# Fitting a helical minibinder to a DUF503 protein

How can helices cover a β-sheet surface on which oily and aromatic side chains lie among polar and charged ones? Burying nonpolar groups is favorable, but burying polar groups without giving them partners is costly. That is the problem posed by this target, a DUF503 domain-containing protein from a Syntrophomonadaceae bacterium.

Target sequence: MFVAYGKAEIYLPYSQSLKDKRMLVKGVIDRLRKRFSISVAEIDCHELRQRSIIGFSLVSHQNRDLENFLHVIEETLYFYSDQMEITSFHYEINDVFTP

Starting binder: NNEEDILQALAELVADVVAELFQLKEEGQEELVREMRQIMKRGLARFLEEAEGLDREEIERKKEELREEFRAEIEELKAQ

Computed backbone of the complex, before any changes:
Amino acid sequence: MFVAYGKAEIYLPYSQSLKDKRMLVKGVIDRLRKRFSISVAEIDCHELRQRSIIGFSLVSHQNRDLENFLHVIEETLYFYSDQMEITSFHYEINDVFTP
Amino acid sequence: NNEEDILQALAELVADVVAELFQLKEEGQEELVREMRQIMKRGLARFLEEAEGLDREEIERKKEELREEFRAEIEELKAQ
């Protein structure tokens, strides 16, 4: 059993209000939540017009499934690249049963 | 199905610690990060053993119990 978790920091250069930012971030999160067994949310920068930190976690029996899902997360964020910039993308994958 | 409910609960339990874990990493608190990772892994392993065969309501109840245990253990860890 493997667990993946991480965060993506994004910059939204064209967002003009908290409403604009929250609508865009919600769209990204809703698109990501259509995947199996994923937990995703904005975890920081909630009151910033042009910044967001999106946290995510995934669990699977197979490491390969997690690598594929992490790739899909990154591709989904790049799908919005005309509206946002990924300034960092950090994650860890661990086997639940090994030290 | 039972397995999907278990996997979703595990993902949600991991999500509860993600922000704190990465904040500690950015602060250079590597010993706390290692200890927090171990708290999480031990809890997830126990949950996997105990949740097998439970229905959705029982899985949700077990998830909330572990969520509270994570919170308490992490607070104790940070108080040292």
């Amino acid at each position: 059993m493997f667990v993946a978790y991480g965060k993506a920091e994004i910059y939204l250069p064209y967002s003009q209000s908290l409403k604009d930012k929250r609508m865009l971030v919600k769209g990204v999160i809703d698109r990501l939540r259509k995947r199996f067994s994923i937990s995703v949310a904005e975890i920081d920068c909630h009151e910033l017009r042009q910044r967001s930190i999106i946290g995510f976690s995934l669990v699977s029996h197979q490491n390969r499934d997690l690598e594929n899902f992490l790739h899909v997360i990154e591709e989904t964020l790049y799908f919005y690249s005309d509206q946002m910039e990924i300034t960092s993308f950090h994650y860890e994958i661990n086997d639940v049963f090994t030290p | 199905n039972n397995e999907e409910d278990i996997l979703q609960a595990l993902a949600e339990l991991v999500a509860d610690v993600v922000a704190e874990l990465f904040q500690l990493k950015e602060e250079g608190q590597e010993e706390l990060v290692r200890e927090m990772r171990q708290i999480m892994k031990r809890g997830l392993a126990r949950f996997l053993e105990e949740a097998e065969g439970l229905d959705r309501e029982e899985i949700e109840r077990k998830k909330e119990e572990l969520r509270e245990e994570f919170r308490a253990e992490i607070e104790e860890l940070k108080a040292q």

All structures and binding changes here are computed, not measured. The 80-residue binder meets the target through its first two helices. Every mutation is in the binder, and each variant is made from and compared with the template, the best design so far.

## Leu10Ile and Lys41Arg

Problem: What happens when Leu10Ile in helix 1 accompanies Lys41Arg in helix 2?

Solution: The variant is predicted to bind more weakly and is discarded. In the template, Leu10 rests on target Val59, while Lys41 touches target Val96 and hydrogen-bonds to the backbone of target Asp95 and Thr98. The variant cannot be placed reliably, and either change of shape could be responsible.

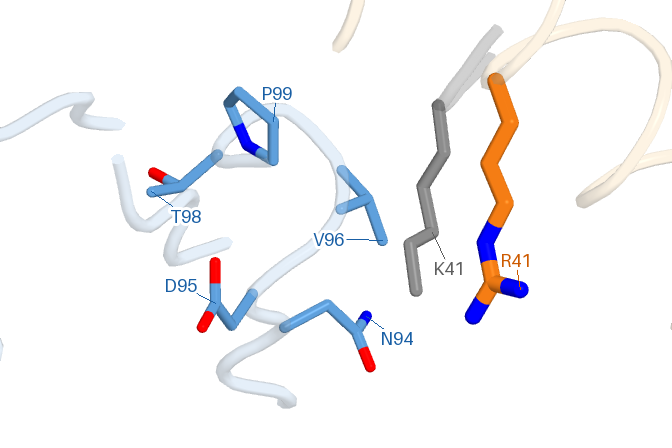
Lys41Arg beside target Asp95, Val96 and Thr98, with the old side chain gray, the new one orange and target residues blue. Each close-up shows one of several predicted models, with close polar atoms joined by dashes; the text follows the consensus of the predictions, so the two can differ.

## Glu3Lys and Leu21Ala

Problem: How do Glu3Lys and Leu21Ala, both in helix 1, affect binding?

Solution: They are expected to reduce affinity sharply, so the template stays. Glu3 hydrogen-bonds to target His61, and Leu21 lies against target Tyr5. Reversing the charge or losing nonpolar surface could each matter, but the variant's position is too uncertain to tell.

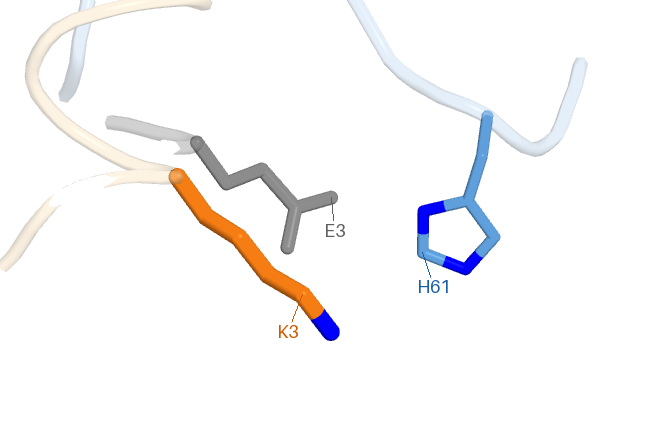
Glu3Lys beside target His61.

## Leu7Met

Problem: What does Leu7Met do in helix 1?

Solution: It is predicted to be neutral and is not kept. Leucine contacts target Met1, and flexible methionine also reaches target Val59 and His61. Binder Glu26 meanwhile approaches the like-charged target Glu9, which may offset the extra packing.

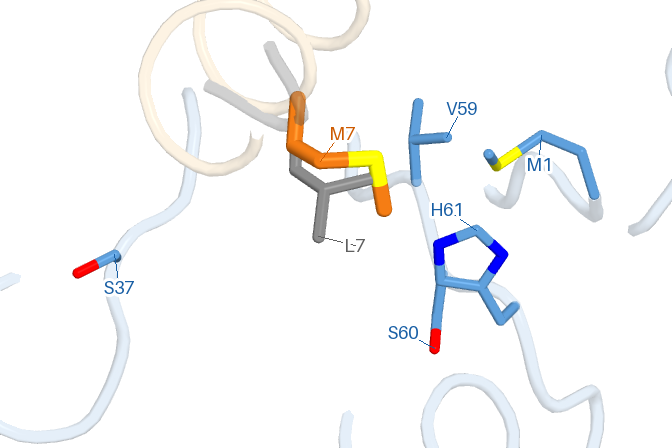
Leu7Met with target Met1, Val59 and His61.

## Met40Ser

Problem: How does Met40Ser in helix 2 fare?

Solution: The variant is predicted to bind much more weakly and is dropped. Met40 leans on target Tyr5, and with serine no dependable binding arrangement emerges. A short polar side chain probably cannot cover the ring as methionine does.

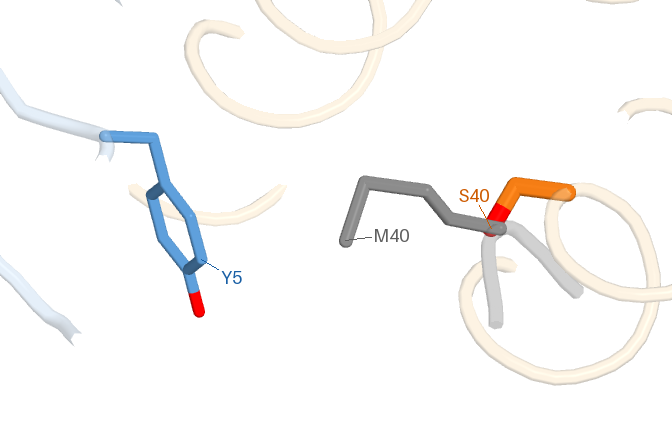
Met40Ser beside target Tyr5.

## Leu48Tyr

Problem: What follows from Leu48Tyr in helix 2?

Solution: It is expected to enhance affinity, and this variant becomes the template. Leucine touches target Met1 and Phe97, whereas tyrosine packs against target Met1 and His61 and hydrogen-bonds to the histidine. Binder Leu10 also gains contact with target Met1. A ring tipped with a hydroxyl seems to suit these partly polar loops.

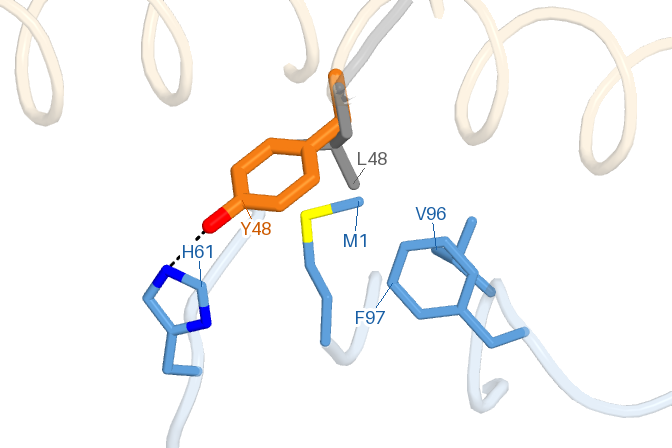
Leu48Tyr with target Met1, His61 and Phe97.

## Ala15Pro

Problem: What is the effect of Ala15Pro, midway along helix 1?

Solution: It is predicted to be strongly deleterious and is rejected. Ala15 only grazes target Ser39 and Ser57, and the variant has no trustworthy placement. Proline lacks the amide hydrogen that a helix needs, so it probably distorts the binding surface.

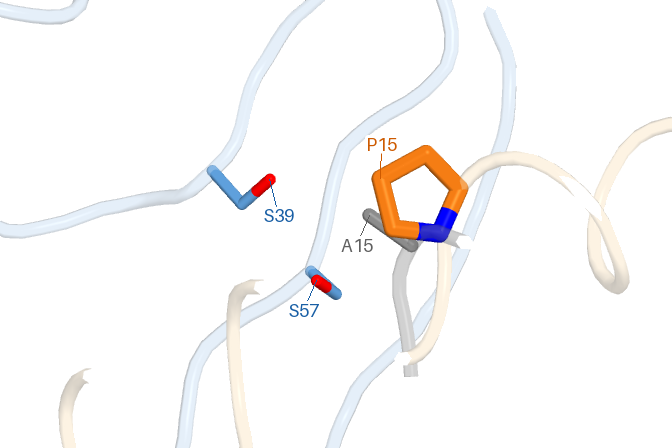
Ala15Pro near target Ser39 and Ser57.

## Ala11Leu

Problem: How does binding respond to Ala11Leu in helix 1?

Solution: Predicted binding is far weaker, and the template is unchanged. Ala11 sits against target Leu58 and makes a backbone hydrogen bond with target Ser57. Leucine's particular shape may disturb this close approach, although the modelled complex is too uncertain to show it.

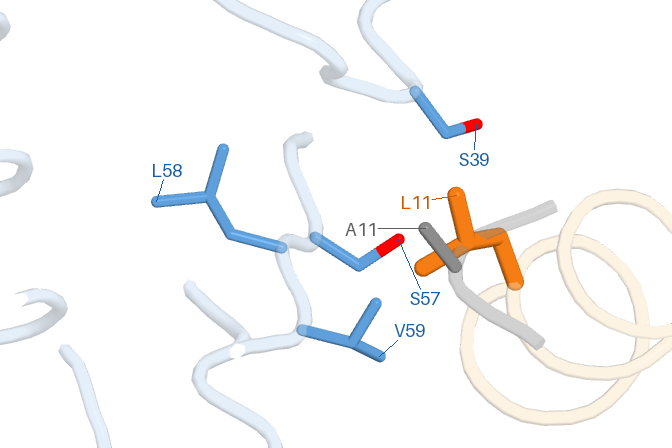
Ala11Leu with target Ser57 and Leu58.

## Leu7Glu

Problem: What does Leu7Glu do in helix 1?

Solution: It is expected to reduce affinity greatly and is discarded. In this template, Leu7 merely brushes target Met1, Val59 and His61, yet glutamate leaves the binder without a clear placement. Since methionine is tolerated, the likely cost is a charge beside nonpolar groups.

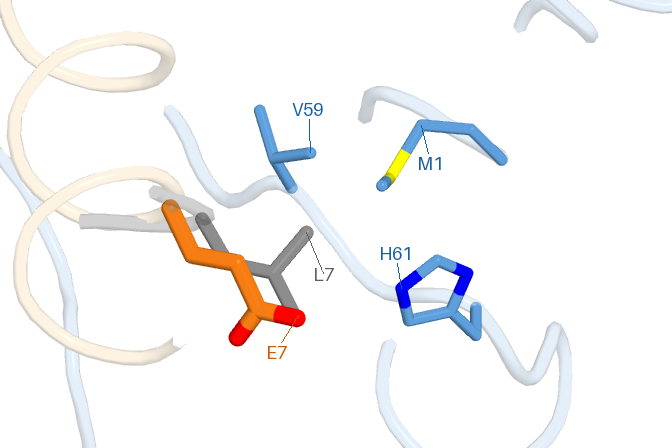
Leu7Glu near target Met1, Val59 and His61.

## Ala19Lys and Arg46Glu

Problem: What comes of pairing Ala19Lys in helix 1 with Arg46Glu in helix 2?

Solution: The pair is predicted to be neutral and is not adopted. Lys19 keeps alanine's contact with target Ile43 and adds packing and a salt bridge with target Asp44. Position 46 has no lasting target contact either way. Competition from water may limit the new bridge's value.

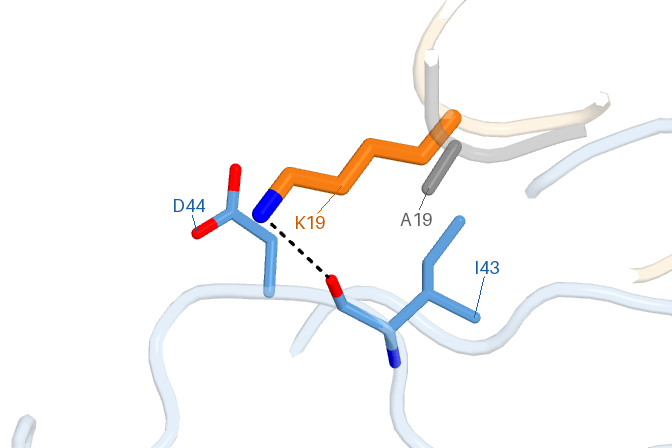
Ala19Lys with target Ile43 and Asp44.

## Glu27Gln and Lys78Leu

Problem: How do Glu27Gln in helix 1 and Lys78Leu in helix 3 fare?

Solution: Predicted affinity is essentially unchanged, and the template stays. Neither position engages the target consistently before or after mutation, which probably explains the result.

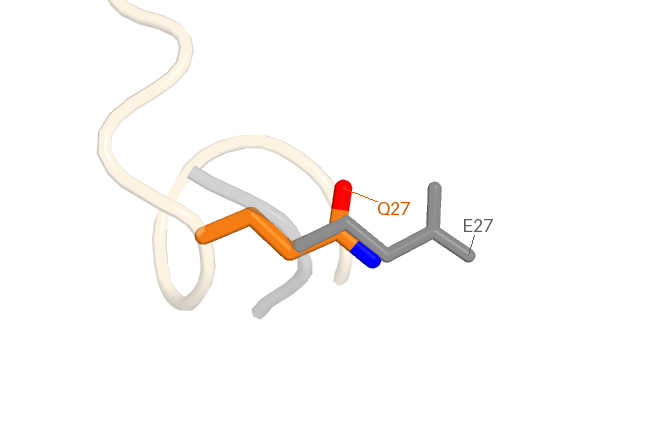
Glu27Gln, with no target residue close enough to be drawn.

## Glu3Trp and Ala19Thr

Problem: What happens with Glu3Trp and Ala19Thr in helix 1?

Solution: This variant is predicted to bind more weakly and is set aside. Trp3 lies against target His61 but lacks glutamate's hydrogen bond, while Thr19 loosens alanine's contact with target Ile43. Either loss could contribute.

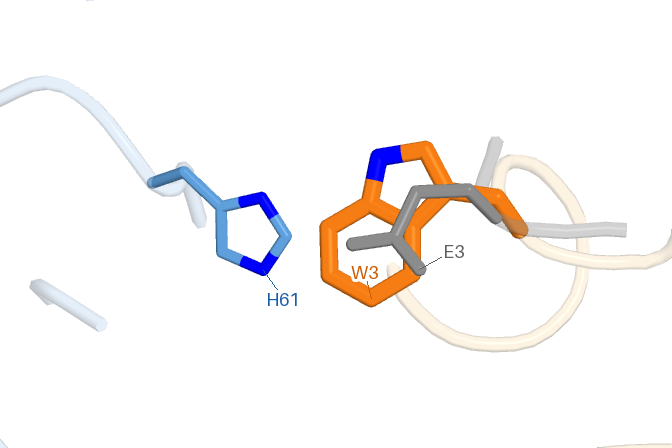
Glu3Trp beside target His61.

## Leu10Met and Glu35Gln

Problem: What do Leu10Met in helix 1 and Glu35Gln in helix 2 do together?

Solution: The pair is predicted to be beneficial, and both enter the template. Met10 retains leucine's partners, target Met1 and Val59, and binder Leu7 settles against target Met1. Position 35 remains without a regular partner. Methionine's flexibility may improve the fit, but removing a charge could also help, and neither mutation is tested alone.

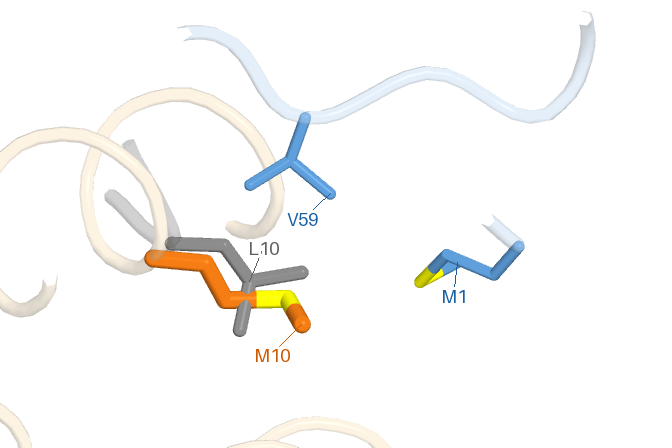
Leu10Met with target Met1 and Val59.

## Glu12Lys and Arg37Gln

Problem: How does Glu12Lys in helix 1 combine with Arg37Gln in helix 2?

Solution: Together they are expected to reduce affinity, so neither is kept. Position 12 goes from no stable contact to skimming target Ser39. Gln37 replaces arginine's salt bridge to target Glu92 with hydrogen bonds to target Tyr5 and Glu92. The lost charge pairing is a plausible cause, though Lys12 may share responsibility.

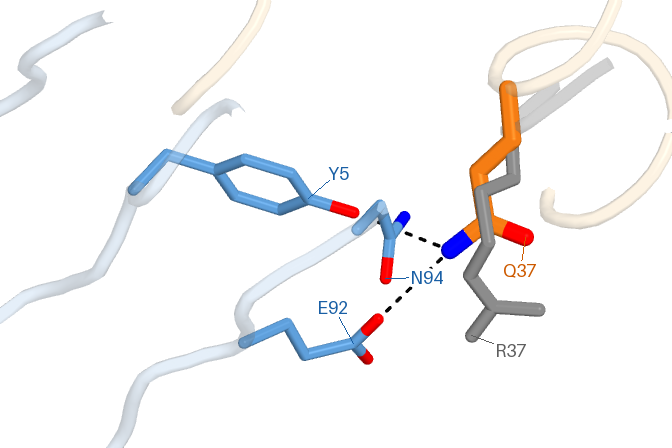
Arg37Gln with target Tyr5 and Glu92.

## Ala11Asp

Problem: What is the consequence of Ala11Asp in helix 1?

Solution: It is predicted to be severely deleterious and is dropped. Alanine nestles against target Ser57 and Leu58, but the aspartate variant has no reliable binding position. A carboxylate so close to the strand would probably lose its surrounding water without compensation.

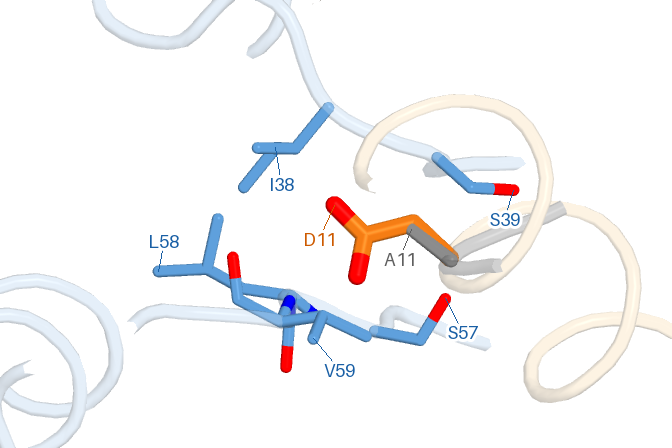
Ala11Asp laid onto the template's pose, near target Ser57 and Leu58.

## Val14Thr

Problem: How does Val14Thr in helix 1 affect binding?

Solution: Affinity is expected to stay about the same, and valine remains. Both residues contact target Val3, Tyr5 and Ser57. Threonine has nearly valine's shape, which apparently matters more here than its added hydroxyl.

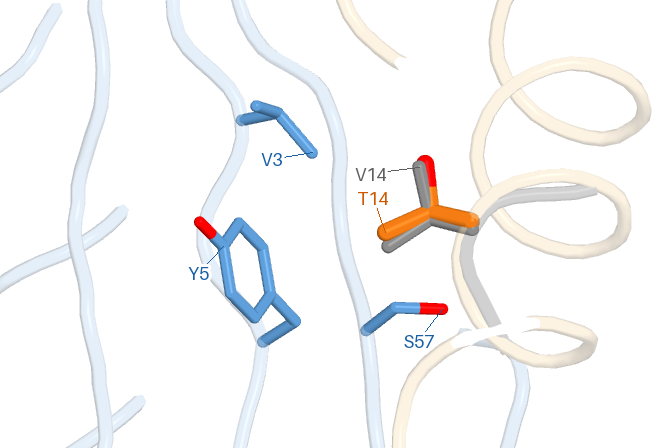
Val14Thr with target Val3, Tyr5 and Ser57.

## Ala11Ile and Glu49Phe

Problem: What results from Ala11Ile in helix 1 plus Glu49Phe in helix 2?

Solution: The combination is predicted to be neutral and is not carried forward. Ile11 preserves the backbone hydrogen bond to target Ser57 and the contact with target Leu58, adding target Ser37, Ser39 and Val59. Phe49 rests on target Phe97, which glutamate scarcely reaches, but binder Met10 loses target Val59.

Position 11 can thus hold a larger residue, at least in this combination. The contacts do not explain why leucine fares so differently.

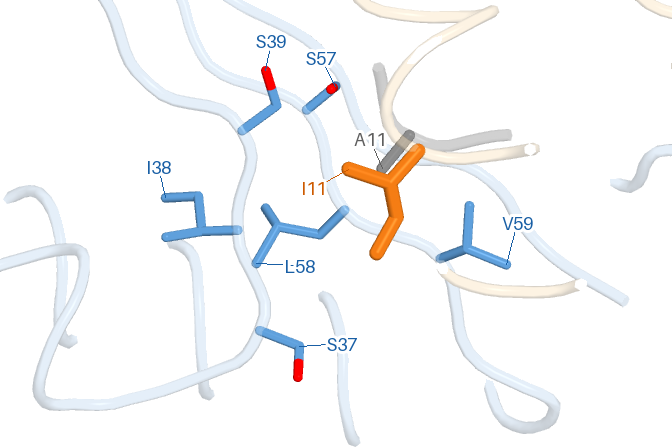
Ala11Ile with target Ser37, Ser39, Ser57, Leu58 and Val59.

## Val14Tyr

Problem: What does Val14Tyr do in helix 1?

Solution: The variant is predicted to bind far more weakly and is rejected. Tyr14 keeps target Val3 and Tyr5 but loses target Ser57, and binder Met40 leaves target Tyr5. New contacts from binder Met10, Ala11 and Arg37, to target Phe97, Ser57 and Tyr5 respectively, do not compensate. The ring probably crowds a valine-sized space.

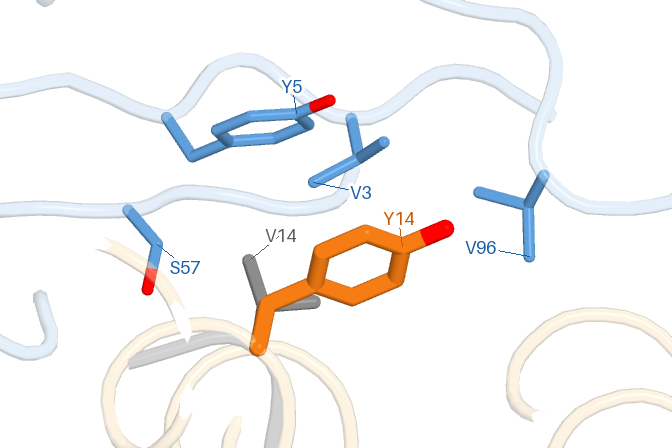
Val14Tyr with target Val3, Tyr5 and Ser57.

## Arg37Asn

Problem: How does Arg37Asn in helix 2 fare?

Solution: It is expected to reduce affinity, so arginine stays. Asparagine hydrogen-bonds to target Tyr5 but gives up the salt bridge to target Glu92. Binder Met10 also loses target Met1, and binder Tyr48 loses the contact it makes with target Phe97 in this template. Together with the glutamine variant, this suggests that a long, positive side chain suits the position.

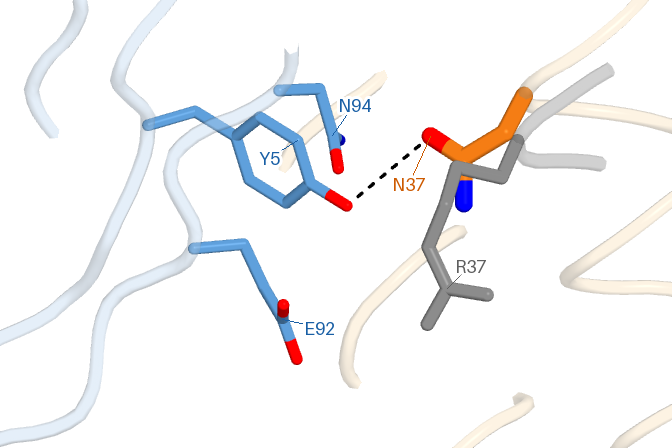
Arg37Asn with target Tyr5 and Glu92.

## Ala15Leu

Problem: What is the effect of Ala15Leu in helix 1?

Solution: The variant is predicted to bind more tightly and becomes the template. Alanine makes only glancing contact with target Ser57, whereas leucine spreads across target Ser39, Val40, Ile43, Gly55 and Phe56. Binder Val18 also gains target Ile43. Leucine appears to fill vacant space over the sheet while, unlike proline, supporting the helix.

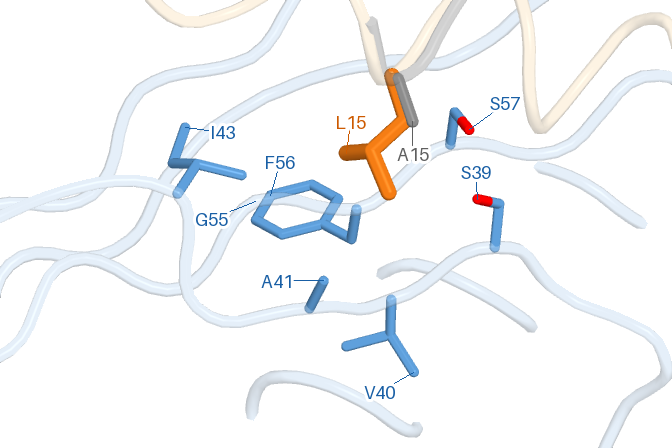
Ala15Leu with target Ser39, Val40, Ile43, Gly55 and Phe56.

## The resulting design

The best design carries Leu10Met, Ala15Leu, Glu35Gln and Leu48Tyr. Its interface is confidently modelled, and it is predicted to bind much more tightly than the starting binder.

Final binder: NNEEDILQAMAELVLDVVAELFQLKEEGQEELVRQMRQIMKRGLARFYEEAEGLDREEIERKKEELREEFRAEIEELKAQ

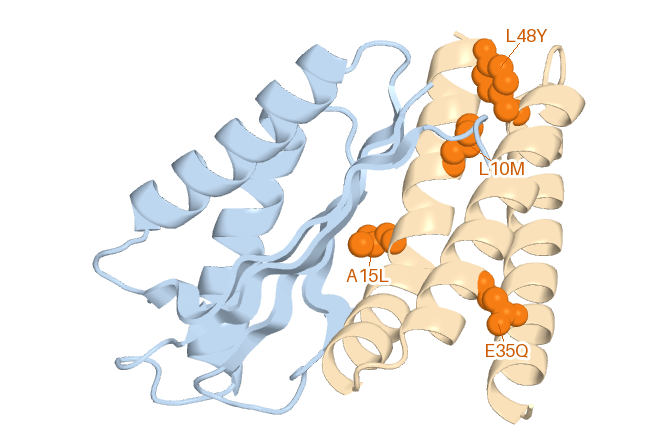
The whole final complex, with the target pale blue, the binder pale orange and side chains that differ from the start as orange spheres.

## What this target wants

The predictions favor closely fitted, largely nonpolar packing over the sheet: a valine-sized residue at binder position 14, leucine at 15, and methionine at 40 against target Tyr5. Binder Val18, Leu21 and Phe22 also cover that tyrosine, though none is tested alone.

Around target Met1, they favor nonpolar residues at binder positions 7 and 10 and tyrosine at 48. In the final model, that tyrosine packs against target Met1 and Phe97, without its earlier hydrogen bond to target His61.

Among polar contacts, they favor binder Arg37 paired with target Glu92. The final model also retains binder Glu3 at target His61, Lys25 at target Glu92, Glu26 at target Lys7 and Lys41 at the target's C-terminal backbone, whose individual contributions are unresolved.

The predictions disfavor acidic residues at binder positions 7 and 11, leucine at 11, tyrosine at 14, proline at 15, asparagine at 37 and serine at 40. Extra contacts do not by themselves raise predicted affinity, and they seem most useful when they fill space without displacing neighbors.